User: The target is a DUF1805 domain-containing protein from Anaeramoeba flamelloides, possibly just one domain of it.

Target sequence: MSIKKYVYEKIDLKLPLLIIKAKNGLLGCGYLNIETFNKTGESCAIVSGVSTHESMFEALVKFVSKAAQEKGVEKGMTGLEALELMNL

Starting nanobody: QVQLQESGGGLVQAGGSLRLSCAASGRTSSIRSMGWFRQAPGKEREFVAAINLRTGSTNYADSVKGRFTISRDNAKNTVYLQMNSLKPEDTAVYYCAARGRDSSGRLQRYWGQGTQVTVSS

Here is the predicted structure of the unmutated complex.
Amino acid sequence: MSIKKYVYEKIDLKLPLLIIKAKNGLLGCGYLNIETFNKTGESCAIVSGVSTHESMFEALVKFVSKAAQEKGVEKGMTGLEALELMNL
Amino acid sequence: QVQLQESGGGLVQAGGSLRLSCAASGRTSSIRSMGWFRQAPGKEREFVAAINLRTGSTNYADSVKGRFTISRDNAKNTVYLQMNSLKPEDTAVYYCAARGRDSSGRLQRYWGQGTQVTVSS
């Protein structure tokens, strides 16, 4: 199941590399390093233990970049909530 | 429209255990996740643990992983934090938090008043 306003990216590695892009940020999987996004100034939230884009919506955010924090994204919210904040 | 009440804090010796409870009341059907934050004197409030009330999925701060367990009882609108192998650095006020949506669909965050946990050496 996908939500039309987001852009979905998947690269098939040994575990899937998953990204969901909102207007002003992205939700990524555990392959991504949050400190990289702190250096670029991008809004990013990272969830782990996910194998599909759908599962990312319900997963709980583990890491949050500084730019995403400024938009109200916090650890412990769902991936969907983080995406909504980054799509404003 | 959501009220949170923490309980279970107290004084405990290092290595001991405590179980915190957080009961939600009011518009509890709007709550999607609940969790715990803590704040030691002179420090920023920090994330401890959270649980998705629908799926049961959990997340923990690295500093507590393996020692703390968050769980839920949806029938009682209550979440628990089982804290084992406590260390003096776990001393803090522990705040319950809930996240959900108001009647307009906007994301909302609710805080409890906090419960003190003191771990003596």

What is the site like?

Model: It includes the target's glutamates E58, E74, E81 and E84, hydrophobic L60, M77 and L85, and the small G76. The nanobody meets it with CDR2, CDR3 and some framework. Numbering is sequential along each chain, not an antibody scheme. All structures and outcomes here are computed estimates, not measurements.

User: Tell me if the binder swaps S33A and R99Y together compromise binding.

Model: Yes, predicted binding is severely compromised. In CDR1, S33 grazes target G76, while CDR3's R99 rests on target E74 and M77 and forms a salt bridge with E74. The candidate has no reliable placement, and neither swap can be blamed alone.

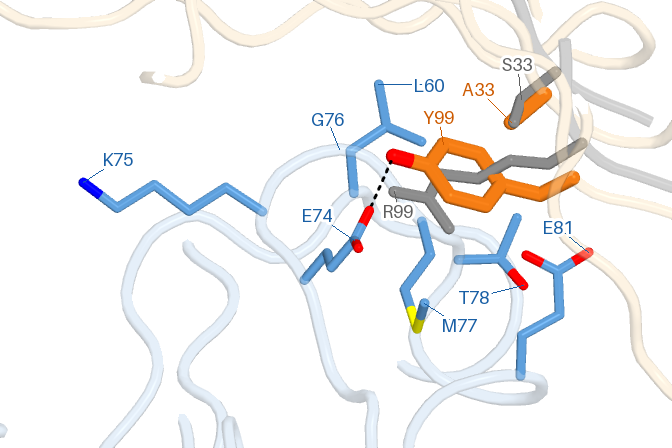
S33A and R99Y near target E74, G76 and M77, with old side chains gray, new ones orange and target residues blue. Here and below, any dashes link polar atoms that lie close in one sampled model; the discussion ignores those that don't recur across predictions.

User: With R101Y, does the binder become less sticky?

Model: Yes, far less, by prediction. R101 in CDR3 forms a salt bridge with target E84, and with tyrosine no dependable pose emerges. The large, neutral ring may suit this acidic spot poorly.

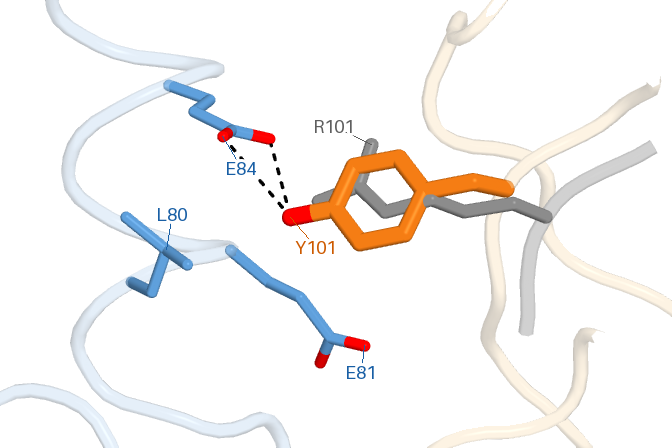
R101Y with target L80, E81 and E84.

User: Does R99G leave binding unchanged?

Model: Yes, it is predicted to stay about level, so the start remains the best design so far. Glycine gives up arginine's contacts with target E74 and M77 and only brushes E81, while binder L107 leaves target L85. Arginine seems dispensable here.

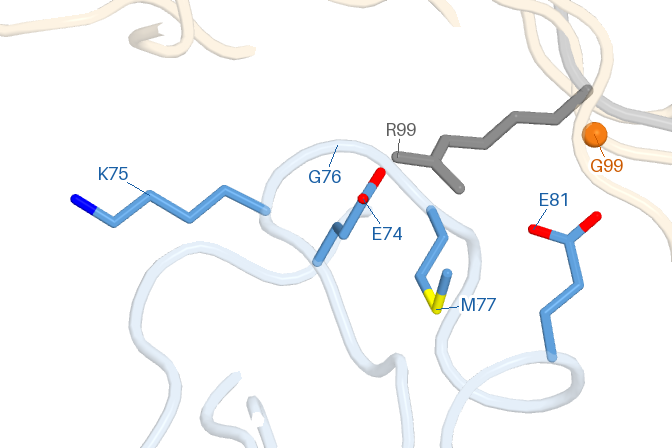
R99G with target E74, M77 and E81.

User: Were the binder to carry S33R and T55D, how would it fare?

Model: Far worse than the best design so far, the predictions say. S33 lightly touches target G76, as CDR2's T55 does target E58, and the candidate finds no convincing pose. Arginine might crowd G76, or aspartate repel E58.

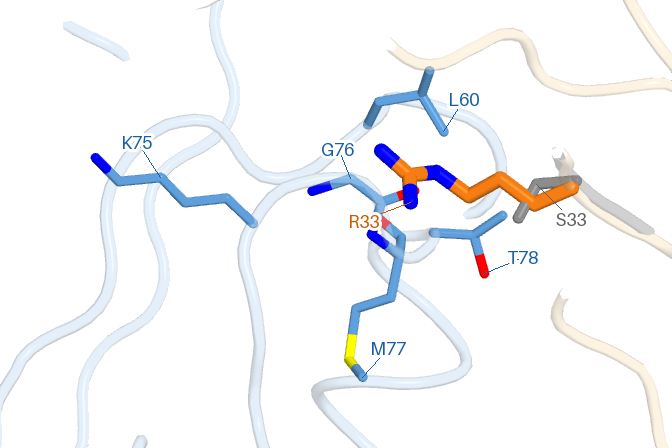
S33R, laid onto the earlier design's pose, near target K75, G76 and M77.

User: Would you expect S33D with L107R to destabilise the complex?

Model: Yes, the modelled complex is greatly destabilised. The swaps put charges at S33, beside target G76, and at CDR3's L107, which lies against target E81 and L85. The resulting pose is uncertain, and their effects cannot be separated.

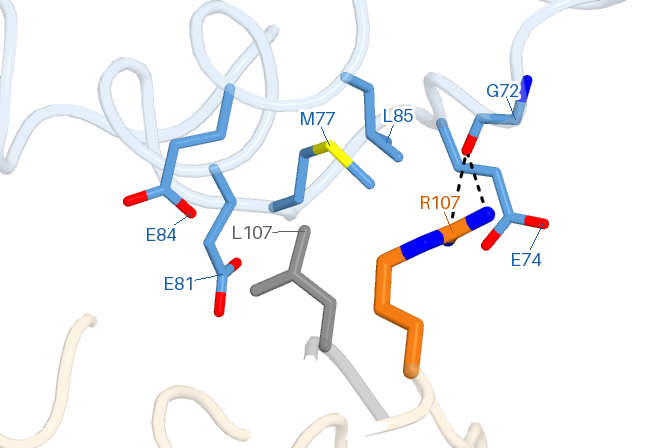
L107R with target E81, E84 and L85.

User: Tell me if T58I compromises binding.

Model: Yes, predicted binding falls. At this CDR2 position of the binder, both threonine and isoleucine just skim target L60, and binder R109 gains packing against target E74. These contacts don't explain the drop.

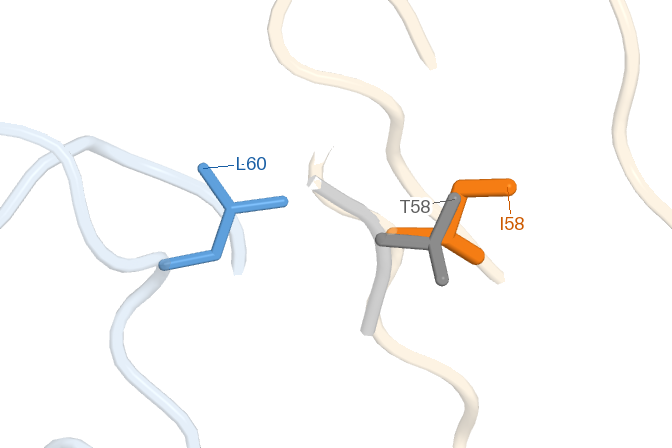
T58I beside target L60.

User: Does R109D make the binder less sticky?

Model: Yes, it is expected to be much less sticky. R109 in CDR3 forms a salt bridge with target E74, and the aspartate candidate cannot be placed with confidence. Attraction has probably turned into repulsion.

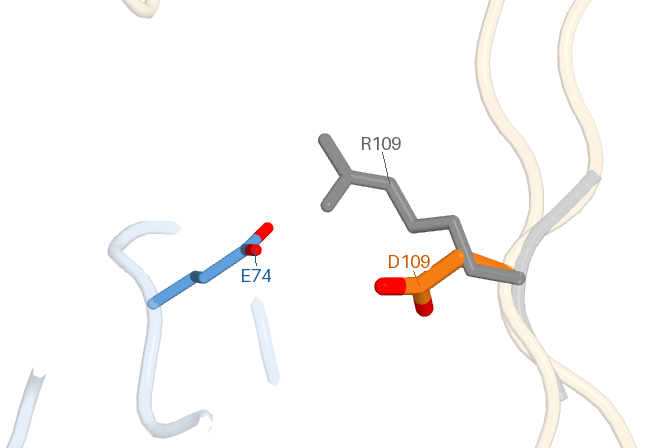
R109D, laid onto the earlier design's pose, beside target E74.

User: Does R99N leave binding unchanged?

Model: No, predicted binding goes up, making this the best design so far. Asparagine keeps the contact with target M77 but gives up E74, against which binder R109 now packs. Perhaps the shorter side chain leaves R109 room while retaining a contact that glycine lacks.

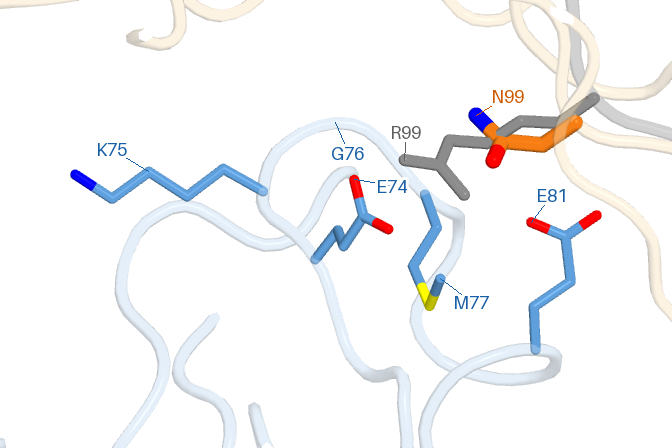
R99N with target E74, M77 and E81.

User: How would a binder carrying R109P fare against the best design so far?

Model: It is predicted to fare far worse, with no trustworthy pose. Proline cannot reproduce arginine's packing and salt bridge with target E74, and may also distort the loop. As with aspartate, losing the positive charge looks costly.

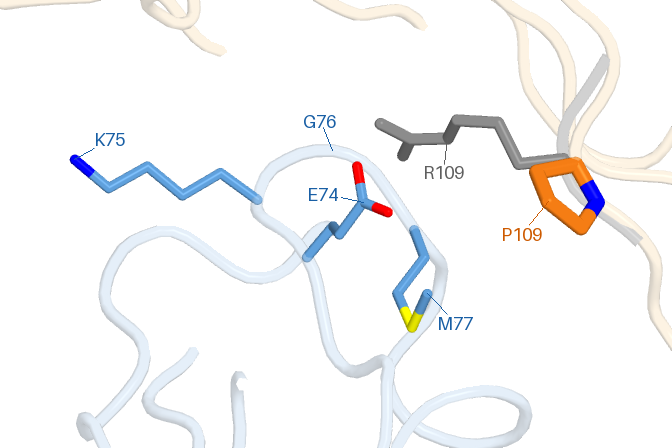
R109P, laid onto the earlier design's pose, near target E74 and K75.

User: Would you expect Q108K to destabilise the complex?

Model: No, the computed complex is more stable, and Q108K joins R99N in the best design so far. Neither residue at this CDR3 position touches the target consistently, so contacts offer no explanation. Extra positive charge near an acidic site might help.

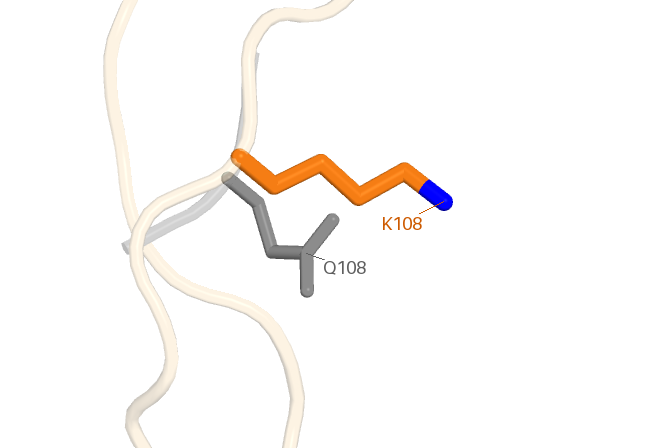
Q108K, with no target residue close enough to be drawn.

User: Tell me if T55V with L107K compromises binding.

Model: Yes, heavily in the prediction, despite new contacts. V55 presses on target E58, which threonine only grazes, and binder S57 hydrogen-bonds to E58's backbone. K107 keeps leucine's contacts with target E81, E84 and L85 and adds a salt bridge to E84. However, binder N52 and N59 lose their packing against target L60, which may outweigh those gains. Either swap could be responsible.

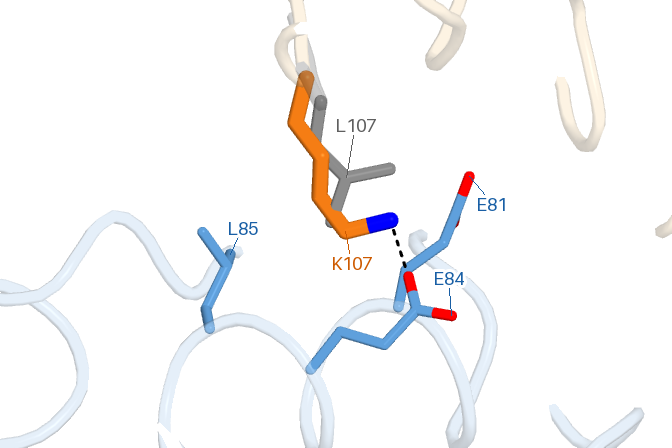
L107K with target E81, E84 and L85.

User: With I51R and R109K, does the binder become less sticky?

Model: Yes, the candidate is predicted to be less sticky. CDR2 position 51 skims target L60 either way. K109 keeps the packing and salt bridge with target E74 but loses the hydrogen bond arginine now makes to K75's backbone. Binder F47 and T55 gain packing on target G76 and E58 respectively, while L107 leaves target E84. The lost bond may matter, but so may I51R.

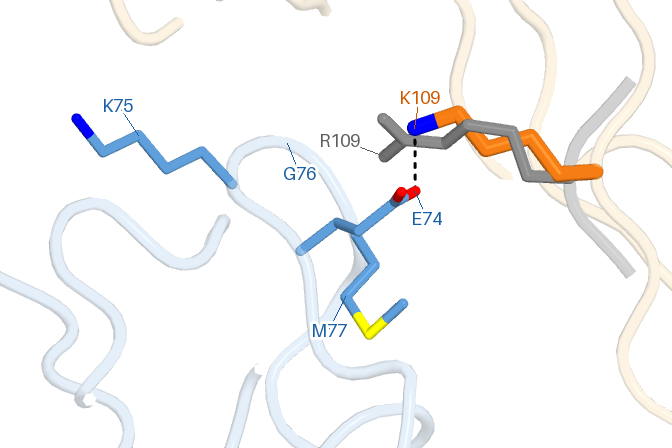
R109K with target E74 and K75.

User: Does L107I leave binding unchanged?

Model: Yes, essentially unchanged in the prediction, and leucine stays. Isoleucine covers the same target residues, E81, E84 and L85, as befits a hydrophobic side chain of equal size.

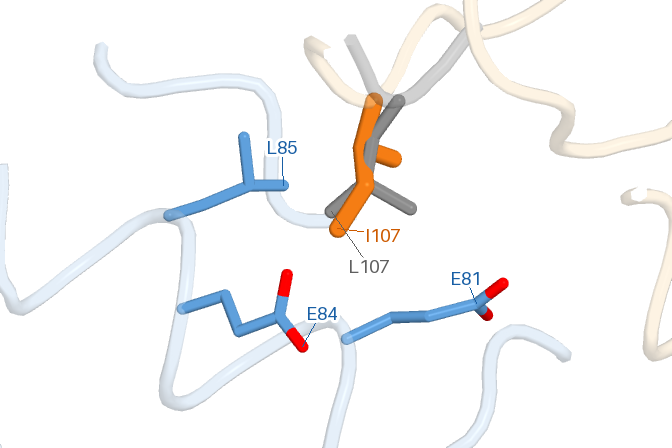
L107I with target E81, E84 and L85.

User: Were the binder to carry L107Y, how would it fare?

Model: The prediction puts it far below the best design so far. Tyrosine still meets target E81 and L85 but trades E84 for M77. The ring is probably too bulky to sit as leucine and isoleucine do.

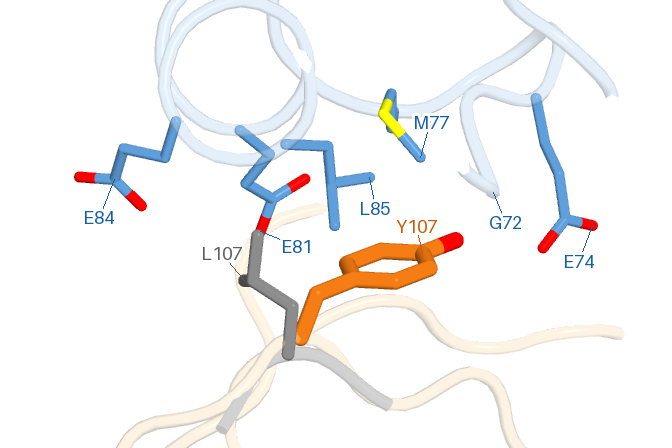
L107Y with target M77, E81, E84 and L85.

User: Would you expect I31V with N52S to destabilise the complex?

Model: No, it is predicted to be stabilised, and both swaps enter the best design so far. CDR1 position 31 makes no lasting target contact either way. In CDR2, N52 hydrogen-bonds to target E58's side chain and backbone and leans on L60, whereas serine only brushes L60. Binder N59 and L107 lose packing against target L60 and E84 respectively, but N99 now packs against target E81 and hydrogen-bonds to it. That might explain the gain, though neither swap earns the credit alone.

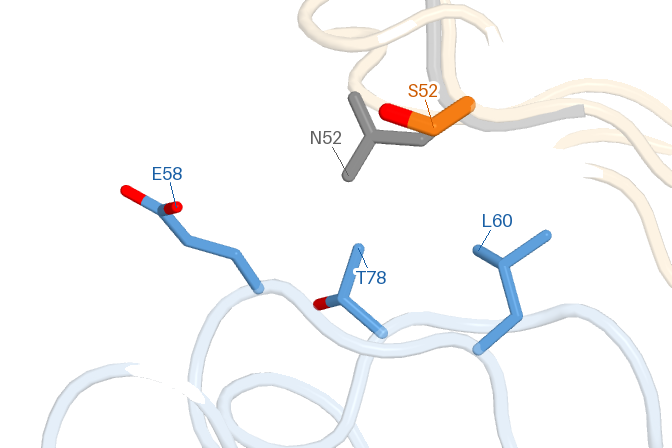
N52S with target E58, L60 and T78.

User: Tell me if I51Y compromises binding.

Model: Yes, predicted binding drops sharply. Tyrosine, like isoleucine, scarcely reaches target L60. Binder N59 and L107 regain their packing, but N99 loses its hold on target E81. The larger residue may act indirectly, by shifting the loops.

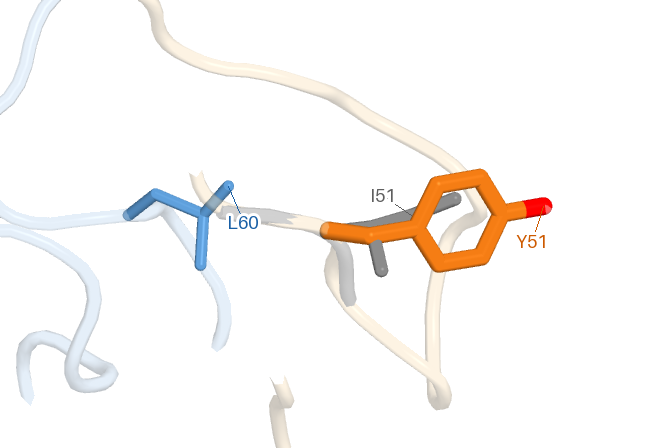
I51Y beside target L60.

User: On the current design, does L107I make the binder less sticky?

Model: No, it is modelled as about equally sticky, so leucine is kept. Isoleucine adds target E84 to leucine's contacts with E81 and L85, while binder N99 loses its hydrogen bond to E81. The two may offset each other.

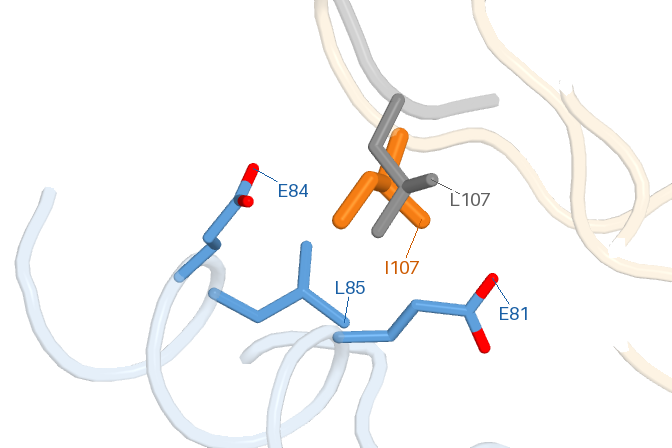
L107I in this candidate, with target E81, E84 and L85.

User: Does R101H leave binding unchanged?

Model: Yes, predicted binding is about the same, and arginine stays. Histidine replaces the salt bridge to target E84 with a hydrogen bond and packing. Binder N59 regains packing against target L60, while N99 lets go of target E81. A full charge seems optional here, although the larger tyrosine does badly on the starting design.

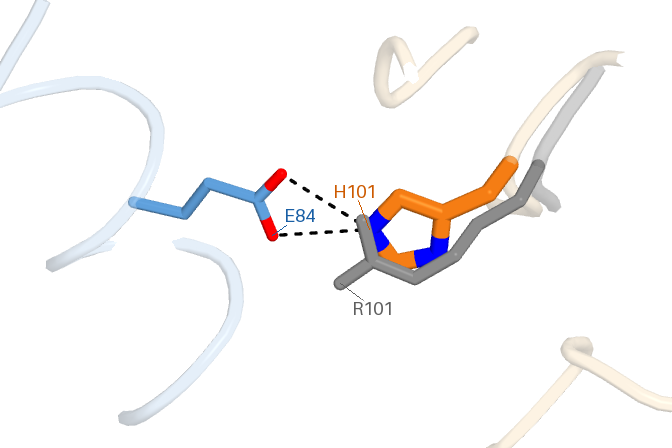
R101H beside target E84.

User: Were the binder to carry A50M, how would it fare?

Model: Far worse than the best design so far, by prediction. In CDR2, A50 sits against target G76. With methionine, the binder adopts another pose, where that residue merely grazes target E70 and G72. Glycine allows a close approach that probably leaves no room for a long side chain.

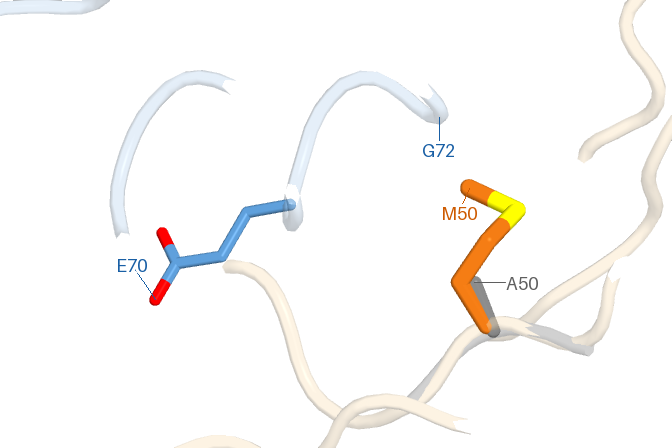
A50M near target E70 and G72, with the old binder laid onto the new pose.

User: Which design is best overall?

Model: The one carrying I31V, N52S, R99N and Q108K. It is predicted to bind far better than the start, with a confidently modelled interface.

Final sequence: QVQLQESGGGLVQAGGSLRLSCAASGRTSSVRSMGWFRQAPGKEREFVAAISLRTGSTNYADSVKGRFTISRDNAKNTVYLQMNSLKPEDTAVYYCAANGRDSSGRLKRYWGQGTQVTVSS

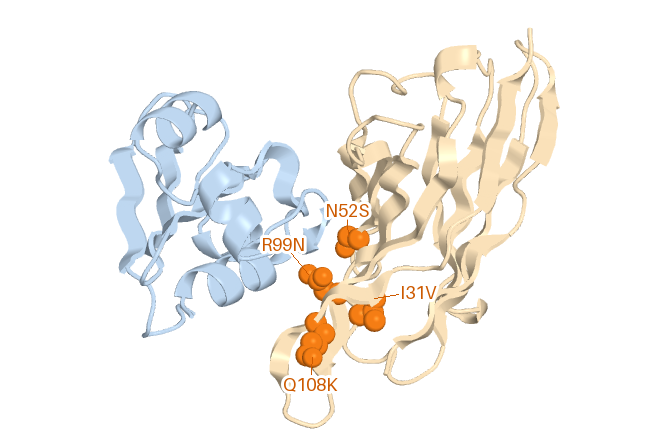
The final complex, with the target pale blue, the binder pale orange and side chains that differ from the start as orange spheres.

User: What does this target want from a binder?

Model: Along the acidic patch, the predictions favor binder arginine at 109 against target E74, arginine or histidine at 101 against E84, and leucine or isoleucine at 107 against E81 and L85. They prefer a compact, polar asparagine at 99, reaching E81, and lysine at the noncontacting position 108.

Around target G76 they favor small binder residues: A50, and S33, which hydrogen-bonds to its backbone in the final design, though 33 is never varied alone. Also present, but untested, are binder F47 against target K75, R54's salt bridge with E58, and N59's hydrogen bonds to the backbone of L60 and V61.

The predictions argue against methionine at binder position 50, tyrosine at 51, 101 or 107, isoleucine at 58, and aspartate or proline at 109. Close fit seems to matter as much as charge, since an added salt bridge does not guarantee better predicted binding.